A Minibinder Against a Cyanobacterial MazG-like Protein

A tyrosine was the most distinctive residue of the site, its aromatic ring set on a helical surface among glutamates, small residues and a few hydrophobic side chains. That surface belonged to the target, an NTP pyrophosphohydrolase MazG-like domain-containing protein from Cyanophyceae, and the binder was a helical miniprotein of 78 residues. All structures and outcomes described here came from computation, and none from experiment.

Target sequence: MRQEAKTLPPMLAGLKLSKRAAAAGLEWPNLAGVWAKFYEELGEFQEALLMGASQDQLAELGDLFFTLINLARWCKLDPGDALSLTNQKLIQRVKFIESQADKPLPEHTLKELDDLWQRAKKKLSEVGVERS

Starting binder sequence: HPLTATEVFVLAMPKIQGLYAAAYEDEDAVKAILKIIDDAMEELSKMGTPEAEHYIKNLKRYKRIIKKIGEMLEERNQ

Predicted complex (target, then binder):
Amino acid sequence: MRQEAKTLPPMLAGLKLSKRAAAAGLEWPNLAGVWAKFYEELGEFQEALLMGASQDQLAELGDLFFTLINLARWCKLDPGDALSLTNQKLIQRVKFIESQADKPLPEHTLKELDDLWQRAKKKLSEVGVERS
Amino acid sequence: HPLTATEVFVLAMPKIQGLYAAAYEDEDAVKAILKIIDDAMEELSKMGTPEAEHYIKNLKRYKRIIKKIGEMLEERNQ
């Protein structure tokens, strides 16, 4: 498991570790406790961003991701599948925007990019590519 | 049912986070967050349990964060 976890996608390895910890008795008493842990780690990440070193920031971000994995487990959602849905949505939106843009994306203002983004959301929802 | 320490914390935190970005630009948001923190810590302090003390420590972390943001805002406005 440990060596195979190093070669697994991080989200899947995190879920497997979360399930193992729960099976060993390291479990919250209820969903409110899992939410409380998320807010605790969010605060640690926010503090690291404001006052911490880069390696502290990276470590706290990792801890925050792990609380989302625990929330997903408690809600019976696969965190890897969830992220994949978002990634596919992003890929399709960017492809649409690039097909509609008449110049490279970095040459757009924020307003122009926001308008293109909103058009992509509307178009892909209309053709049933996204659930919205 | 009286709230547990965890429930006091979990009810306070969305309010704090909902104002968090505004605190970078608005002293009234800073004050509002500090009040939410102080009210939650007061409620927790009445419980006298290790669980409540754990959440008080976490709320004190947010208080430090929000005070730092408030200081940065004051320096920018001078």

In the starting model, binder helix 1 ran past the target's Trp35, Ala36 and Tyr39 toward Gln46, while helix 3 faced the target's Glu40, Gly43, Glu44, Glu47 and Leu50. Every mutation was made in the binder, and each variant was compared with the baseline, the best design up to that point.

1. M13F was predicted to weaken binding. Met13, in helix 1, had rested against the target's Tyr39, and phenylalanine did the same. Around it, however, the binder's Gln17 lost touch with Tyr39, and its Tyr62 gave up hydrogen bonds to the target backbone at Tyr39 and Gly43 while gaining contact with Gln46. A rigid ring may have fitted this space less well than flexible methionine. The baseline was kept.

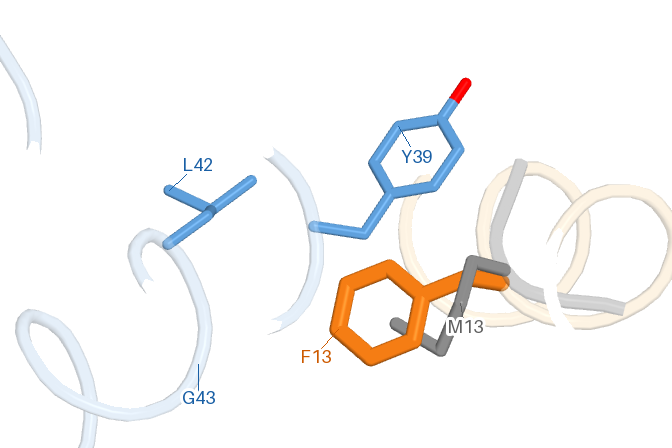
M13F beside the target's Tyr39, Leu42 and Gly43, with the old side chain in gray, the new one in orange and target residues in blue. Here and below, any dashes link polar atoms that lie close in one sampled model; the text follows the consensus of the predictions, so the two can differ.

2. Introducing I65V into helix 3 increased the predicted affinity. Valine retained isoleucine's contact with the target's Glu47 while being one carbon smaller, which may have let the helices sit together more comfortably. The binder's Tyr62 again exchanged its hydrogen bonds to the target backbone for contact with Gln46. Since that exchange had also accompanied the poorer first variant, it could not by itself explain either result. This variant became the baseline.

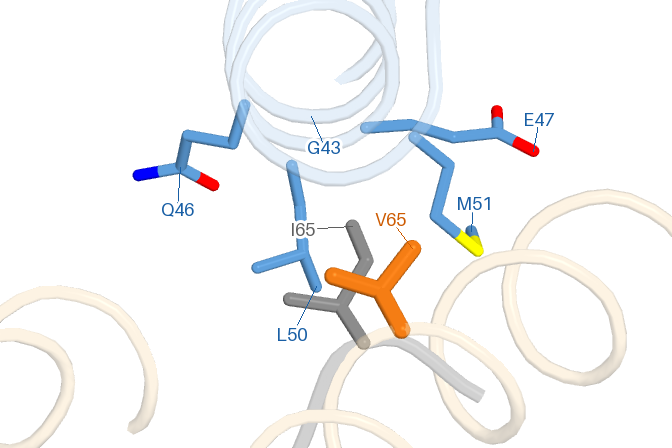
I65V with the target's Gly43, Gln46, Glu47, Leu50 and Met51.

3. Given M13A, Y55Q, K67N and I69V, the variant was expected to surpass the baseline. Ala13 still touched the target's Tyr39, whereas Gln55 only grazed Ala36, against which Tyr55 had rested. Position 67 remained clear of the target, and position 69 stayed at the fringe of its Leu50. Elsewhere, the binder's Arg61 reached Gly43 and Val65 reached Gln46, while Tyr62 left Gln46 and recovered its hydrogen bond to the Tyr39 backbone. His54 lost its packing against the target's Glu40 but kept a hydrogen bond to it. Smaller side chains may have allowed a closer fit, although no single mutation could be credited. All four were carried into the new baseline.

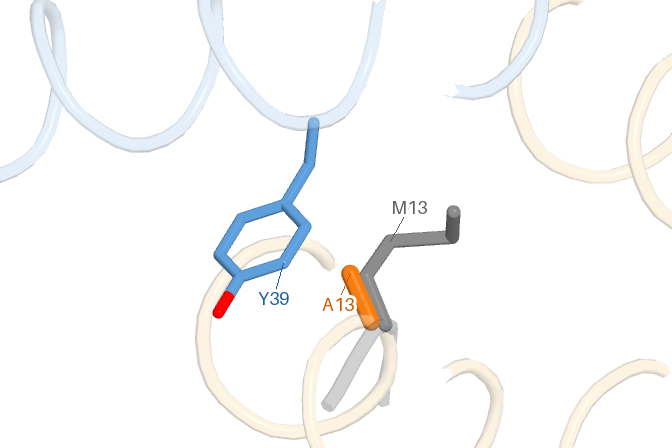
M13A next to the target's Tyr39.

4. The combination of A13P, P14W, R61Q and K68N was judged strongly destabilizing for predicted binding, and it was discarded. The variant could not be placed reliably on the target, so only the old contacts were available for interpretation. Ala13 and Pro14 had both touched the target's Tyr39, Arg61 had formed salt bridges with Glu44 and Glu47, and Lys68 had lain against Leu50. Glutamine could not supply arginine's charge, and moving a proline within helix 1 while adding a bulky tryptophan may have distorted that face.

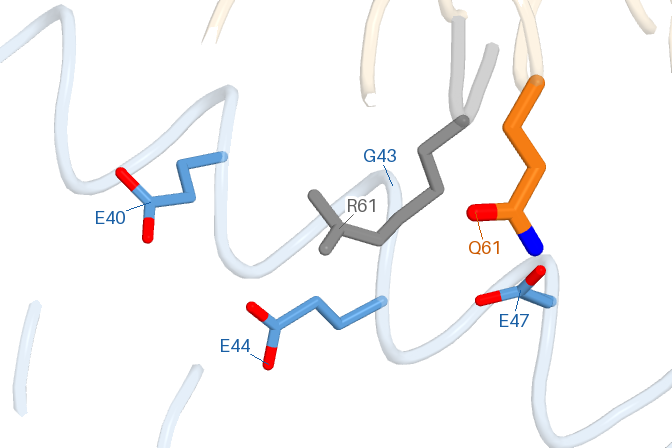
R61Q with the target's Glu40, Gly43, Glu44 and Glu47, the variant laid onto the earlier design's pose.

5. Variant V65R behaved in the model as a severely compromised binder, with no dependable bound arrangement. Val65 had nestled among the target's Gln46, Glu47 and Leu50. A positive charge near a glutamate might have seemed attractive, but the binder's Arg61 and Arg64 already paired with Glu47. This position probably called for a compact nonpolar group and left little room for arginine. Valine was retained.

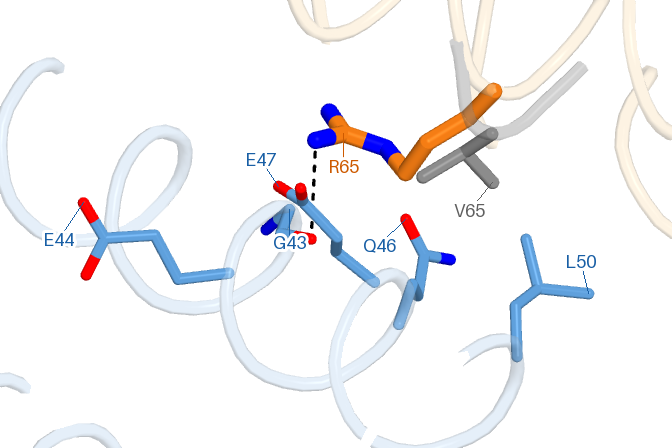
V65R among the target's Gly43, Glu44, Gln46, Glu47 and Leu50.

6. Together, F9Y, L11A, A13M and V65I were predicted to weaken binding. Tyr9 kept phenylalanine's contacts with the target's Ala36 and Tyr39 and added a hydrogen bond to the Glu40 backbone, while position 11 stayed out of the interface. Met13 and Ile65 touched the same target residues as their smaller predecessors. The binder's Tyr62 traded its hydrogen bond to the Tyr39 backbone for bonds to the Gly43 backbone and Gln46. The added hydrogen bonding thus brought no net benefit. Renewed bulk at positions 13 and 65 was a plausible cause, though it was not isolated, and the baseline stood.

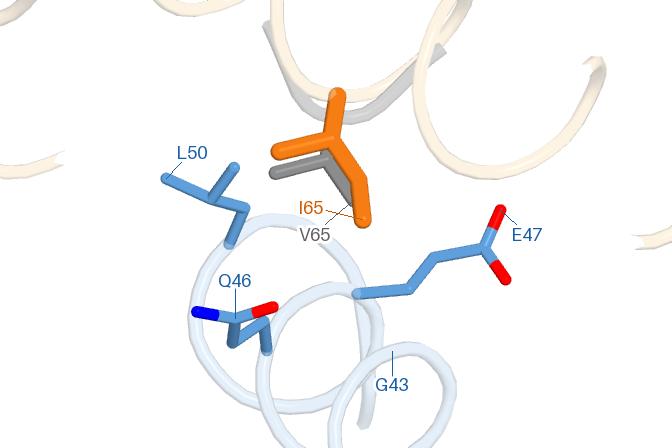
V65I with the target's Gly43, Gln46, Glu47 and Leu50.

7. Introducing L44N into helix 2 sharply decreased the predicted affinity and left the binder's placement uncertain. Its Leu44 had made no lasting contact with the target, so interface contacts did not explain the result. Leucine often supports the core of a helical bundle, whereas asparagine is polar and a poor helix former, which suggested damage to the binder's own fold. The mutation was dropped.

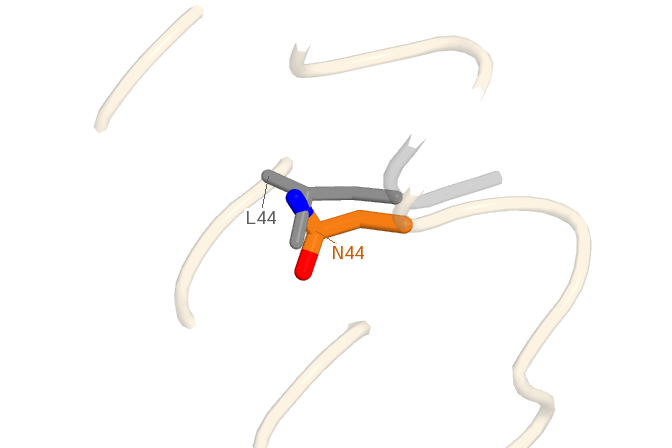
L44N, with the variant laid onto the earlier design's pose and no target residue near enough to be drawn.

8. Given F9L, A13L, Q17N and N58H, the variant was expected to fall far short of the baseline, and it was set aside. No trustworthy complex emerged. Phe9, Ala13 and Gln17 had all bordered the target's Tyr39, with Gln17 also touching Leu42 and hydrogen-bonding to Gln46, while Asn58 had met Glu40. The shorter asparagine at position 17 may have lacked the necessary reach, and the leucines would have reshaped the surface around Tyr39. These effects could not be separated.

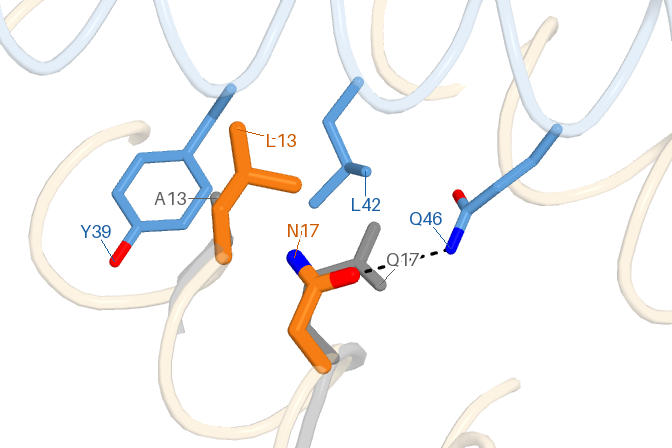
Q17N and A13L near the target's Tyr39, Leu42 and Gln46.

9. For P14L, Q17R, Q55M and Y62Q, the computed verdict was a large loss of binding, and the baseline was unchanged. The model gave no credible position for the variant. Pro14, Gln17 and Tyr62 had all engaged the target's Tyr39, the last through its backbone, whereas Gln55 had been peripheral. Tyr62 had also covered the target's Gly43, where the absence of a side chain left room for a ring. Glutamine could form hydrogen bonds but offered no such broad face, one possible contributor among several.

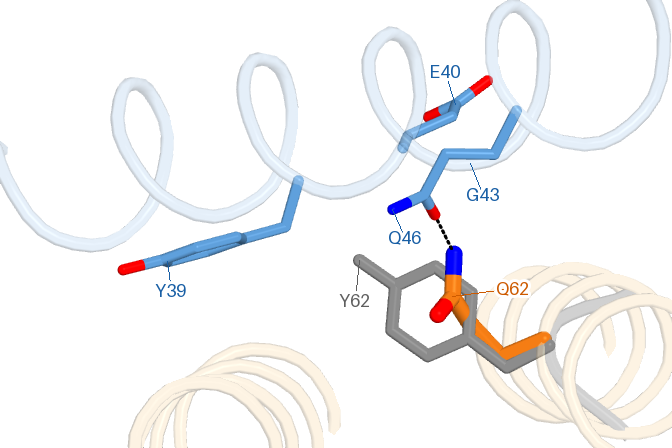
Y62Q with the target's Tyr39, Glu40, Gly43 and Gln46.

10. Variant Y62I was modelled as a much poorer binder. Where tyrosine had covered the target's Gly43 and hydrogen-bonded to the Tyr39 backbone, isoleucine made no consistent contact at all. Farther along helix 3, Met72 also lost the target's Leu50. This single mutation suggested that hydrophobicity alone was insufficient, and that the reach, flat ring or hydroxyl of tyrosine mattered. Tyr62 stayed.

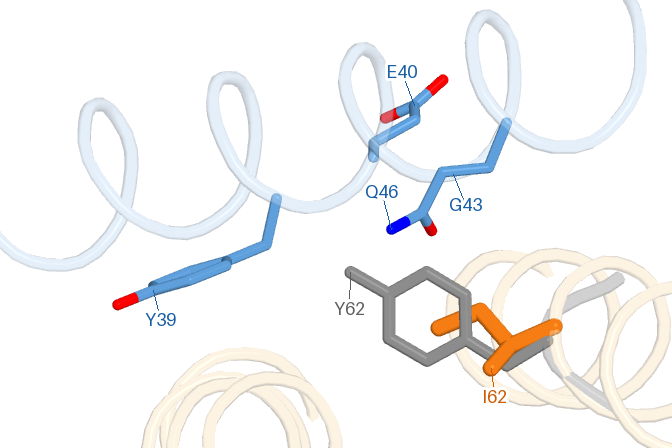
Y62I facing the target's Tyr39, Glu40, Gly43 and Gln46.

11. H54Y was predicted to leave binding essentially unchanged. Like histidine, tyrosine hydrogen-bonded to the target's Glu40, and it also laid its ring against that residue. Either hydrogen-bond donor apparently served at this end of helix 3, and the extra contact brought no discernible advantage. The baseline kept His54.

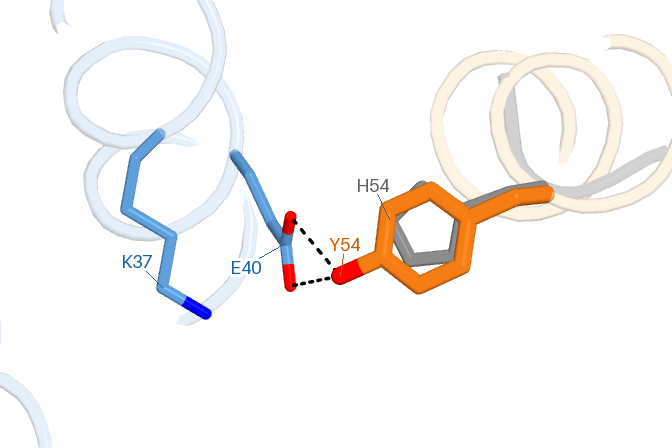
H54Y beside the target's Lys37 and Glu40.

12. Introducing L3P left the predicted affinity about where it had been. Position 3 lay in the loop before helix 1, and neither leucine nor proline engaged the target there. A loop near the chain terminus could presumably accept proline's restricted backbone without disturbing the binding helices. The mutation was not adopted.

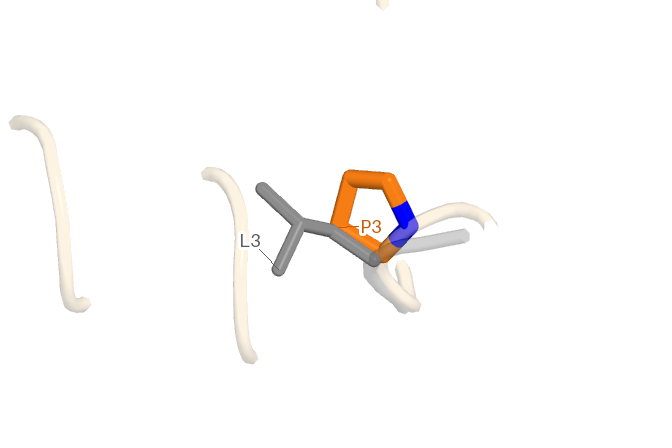
L3P, with no target residue close enough to be shown.

13. Given V10Y, the variant was expected to fall short of the baseline. Val10, in helix 1, had fitted against the target's Trp35 and Ala36. Tyrosine kept Trp35 but met Ala32 in place of Ala36, and the binder's distant Met72 lost contact with Leu50. The larger ring may have been unable to occupy valine's niche and shifted the binder a little. Valine was kept.

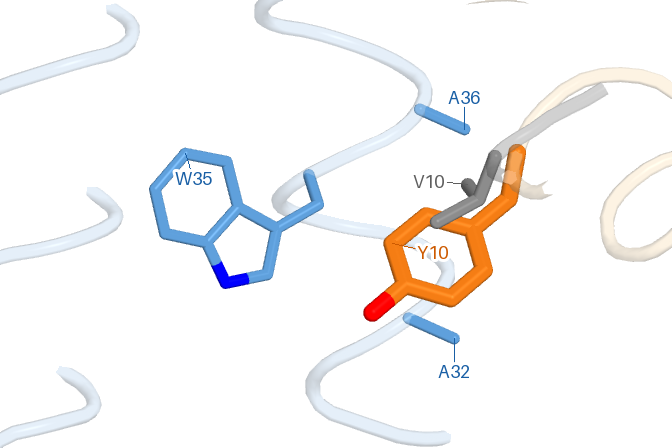
V10Y with the target's Ala32, Trp35 and Ala36.

14. The set V10E, A13S, Q17I and Y20G was computed to be highly unfavorable for binding, and none of it was retained. How this variant would sit on the target remained unresolved. The mutations put a charge where Val10 had met the target's Trp35 and Ala36, and a hydroxyl where Ala13 had met Tyr39. They also removed the Gln17 amide and the Tyr20 ring, both of which had engaged Gln46. Any of these might have contributed, as might glycine's tendency to loosen a helix.

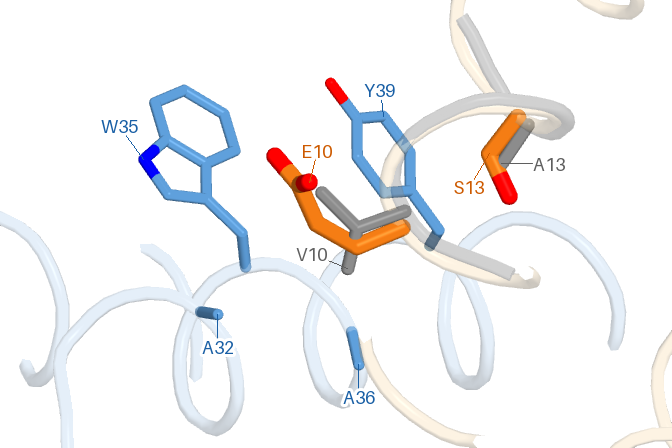
V10E and A13S near the target's Ala32, Trp35, Ala36 and Tyr39.

15. The variant carrying Y20W, Q55E, R61A and R64T behaved as a greatly weakened binder in the prediction, which yielded no convincing complex. Arg61 had paired with the target's Glu44 and Glu47, and Arg64 with Glu47. Removing these charges while adding a glutamate at position 55 probably made helix 3 a poor match for the acidic surface. The larger ring at position 20, beside the target's Gln46, could also have played a part. The baseline remained.

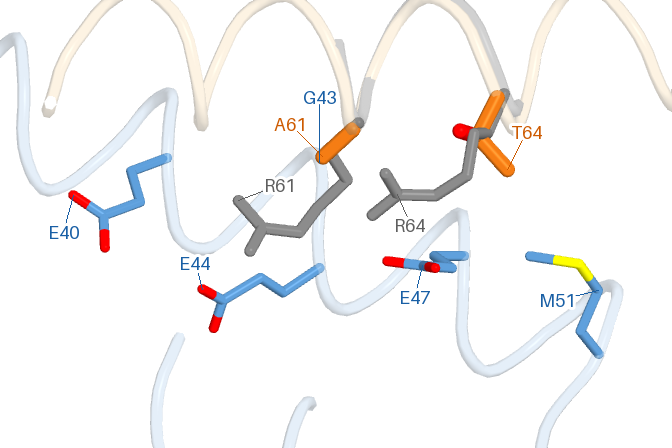
R61A and R64T opposite the target's Glu40, Gly43, Glu44, Glu47 and Met51.

16. V10K was predicted to weaken binding greatly. Lysine still touched the target's Trp35 but lacked valine's contact with Ala36, and the binder's Met72 again parted from Leu50. Although much of the site was acidic, this corner was nonpolar, and lysine formed no salt bridge there. Together with V10Y, the result suggested that position 10 suited a short hydrophobic side chain. The mutation was rejected.

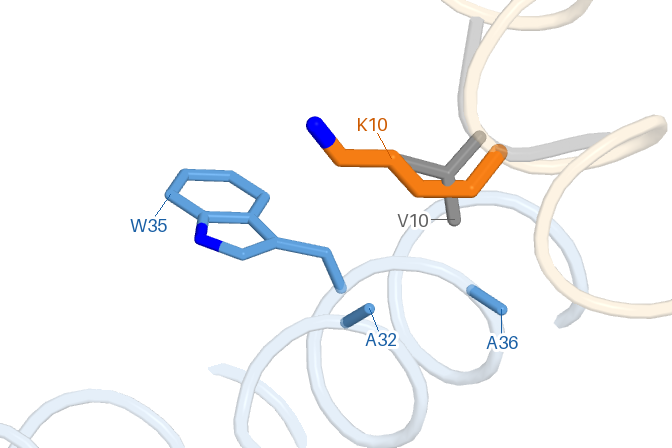
V10K with the target's Ala32, Trp35 and Ala36.

17. Introducing F9W, Y20V, Y24D and R61M markedly decreased the predicted affinity, and the bound geometry could not be established. Phe9 had touched the target's Ala36 and Tyr39, Tyr20 had leaned on Gln46, and Tyr24 had only brushed Leu50. Methionine kept some of Arg61's length but none of its charge toward Glu44 and Glu47. Every variant lacking Arg61 had fared very poorly, although that residue was never changed alone. The baseline was again retained.

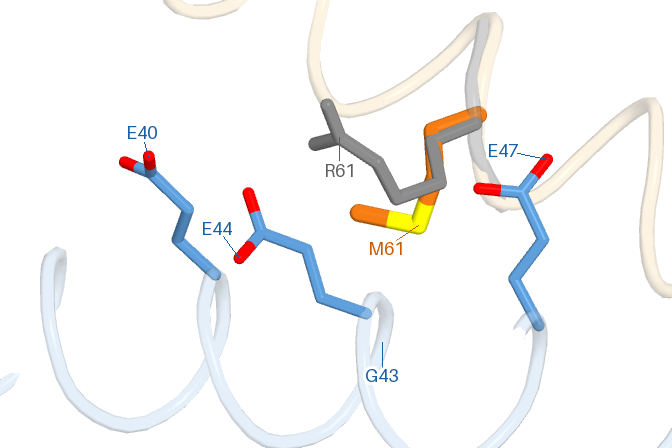
R61M with the target's Glu40, Gly43, Glu44 and Glu47.

The best design was variant 3, which differed from the start by M13A, Y55Q, I65V, K67N and I69V. It was predicted to bind better than the starting design, and its interface was modelled with confidence.

Final binder sequence: HPLTATEVFVLAAPKIQGLYAAAYEDEDAVKAILKIIDDAMEELSKMGTPEAEHQIKNLKRYKRVINKVGEMLEERNQ

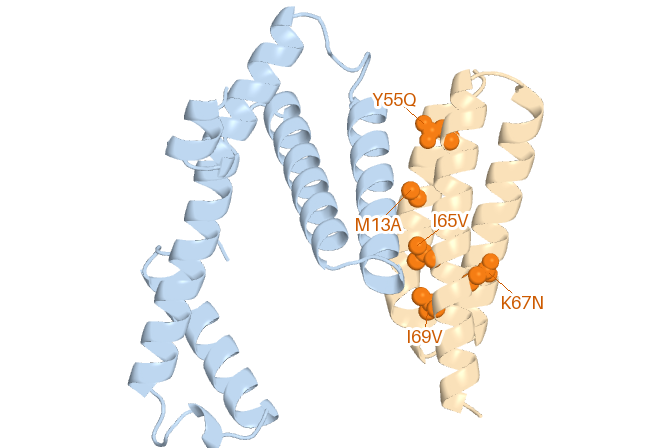
The whole final complex, with the target in pale blue, the binder in pale orange and the side chains that differ from the start as orange spheres.

The predictions favored a binder that met this helical surface with compact side chains at the close approaches and a tyrosine over the target's glycine. Single mutations gave the clearest support for a short hydrophobic residue at binder position 10, against Trp35 and Ala36, for valine at 65, among Gln46, Glu47 and Leu50, and for Tyr62, covering Gly43 and hydrogen-bonding to the Tyr39 backbone. Evidence from combined mutations was consistent with a small residue at 13, with Phe9, Pro14 and Gln17 around the target's Tyr39, and with arginines at 61 and 64 facing its glutamates. The binder's Tyr20 beside Gln46, Asn58 beside Glu40, and Lys68 and Met72 beside Leu50 completed the interface, while either histidine or tyrosine at 54 could bond to Glu40. The predictions disfavored tyrosine or lysine at 10, phenylalanine at 13, arginine at 65 and isoleucine at 62. They also argued against asparagine in place of the binder's Leu44, which appeared to matter without touching the target.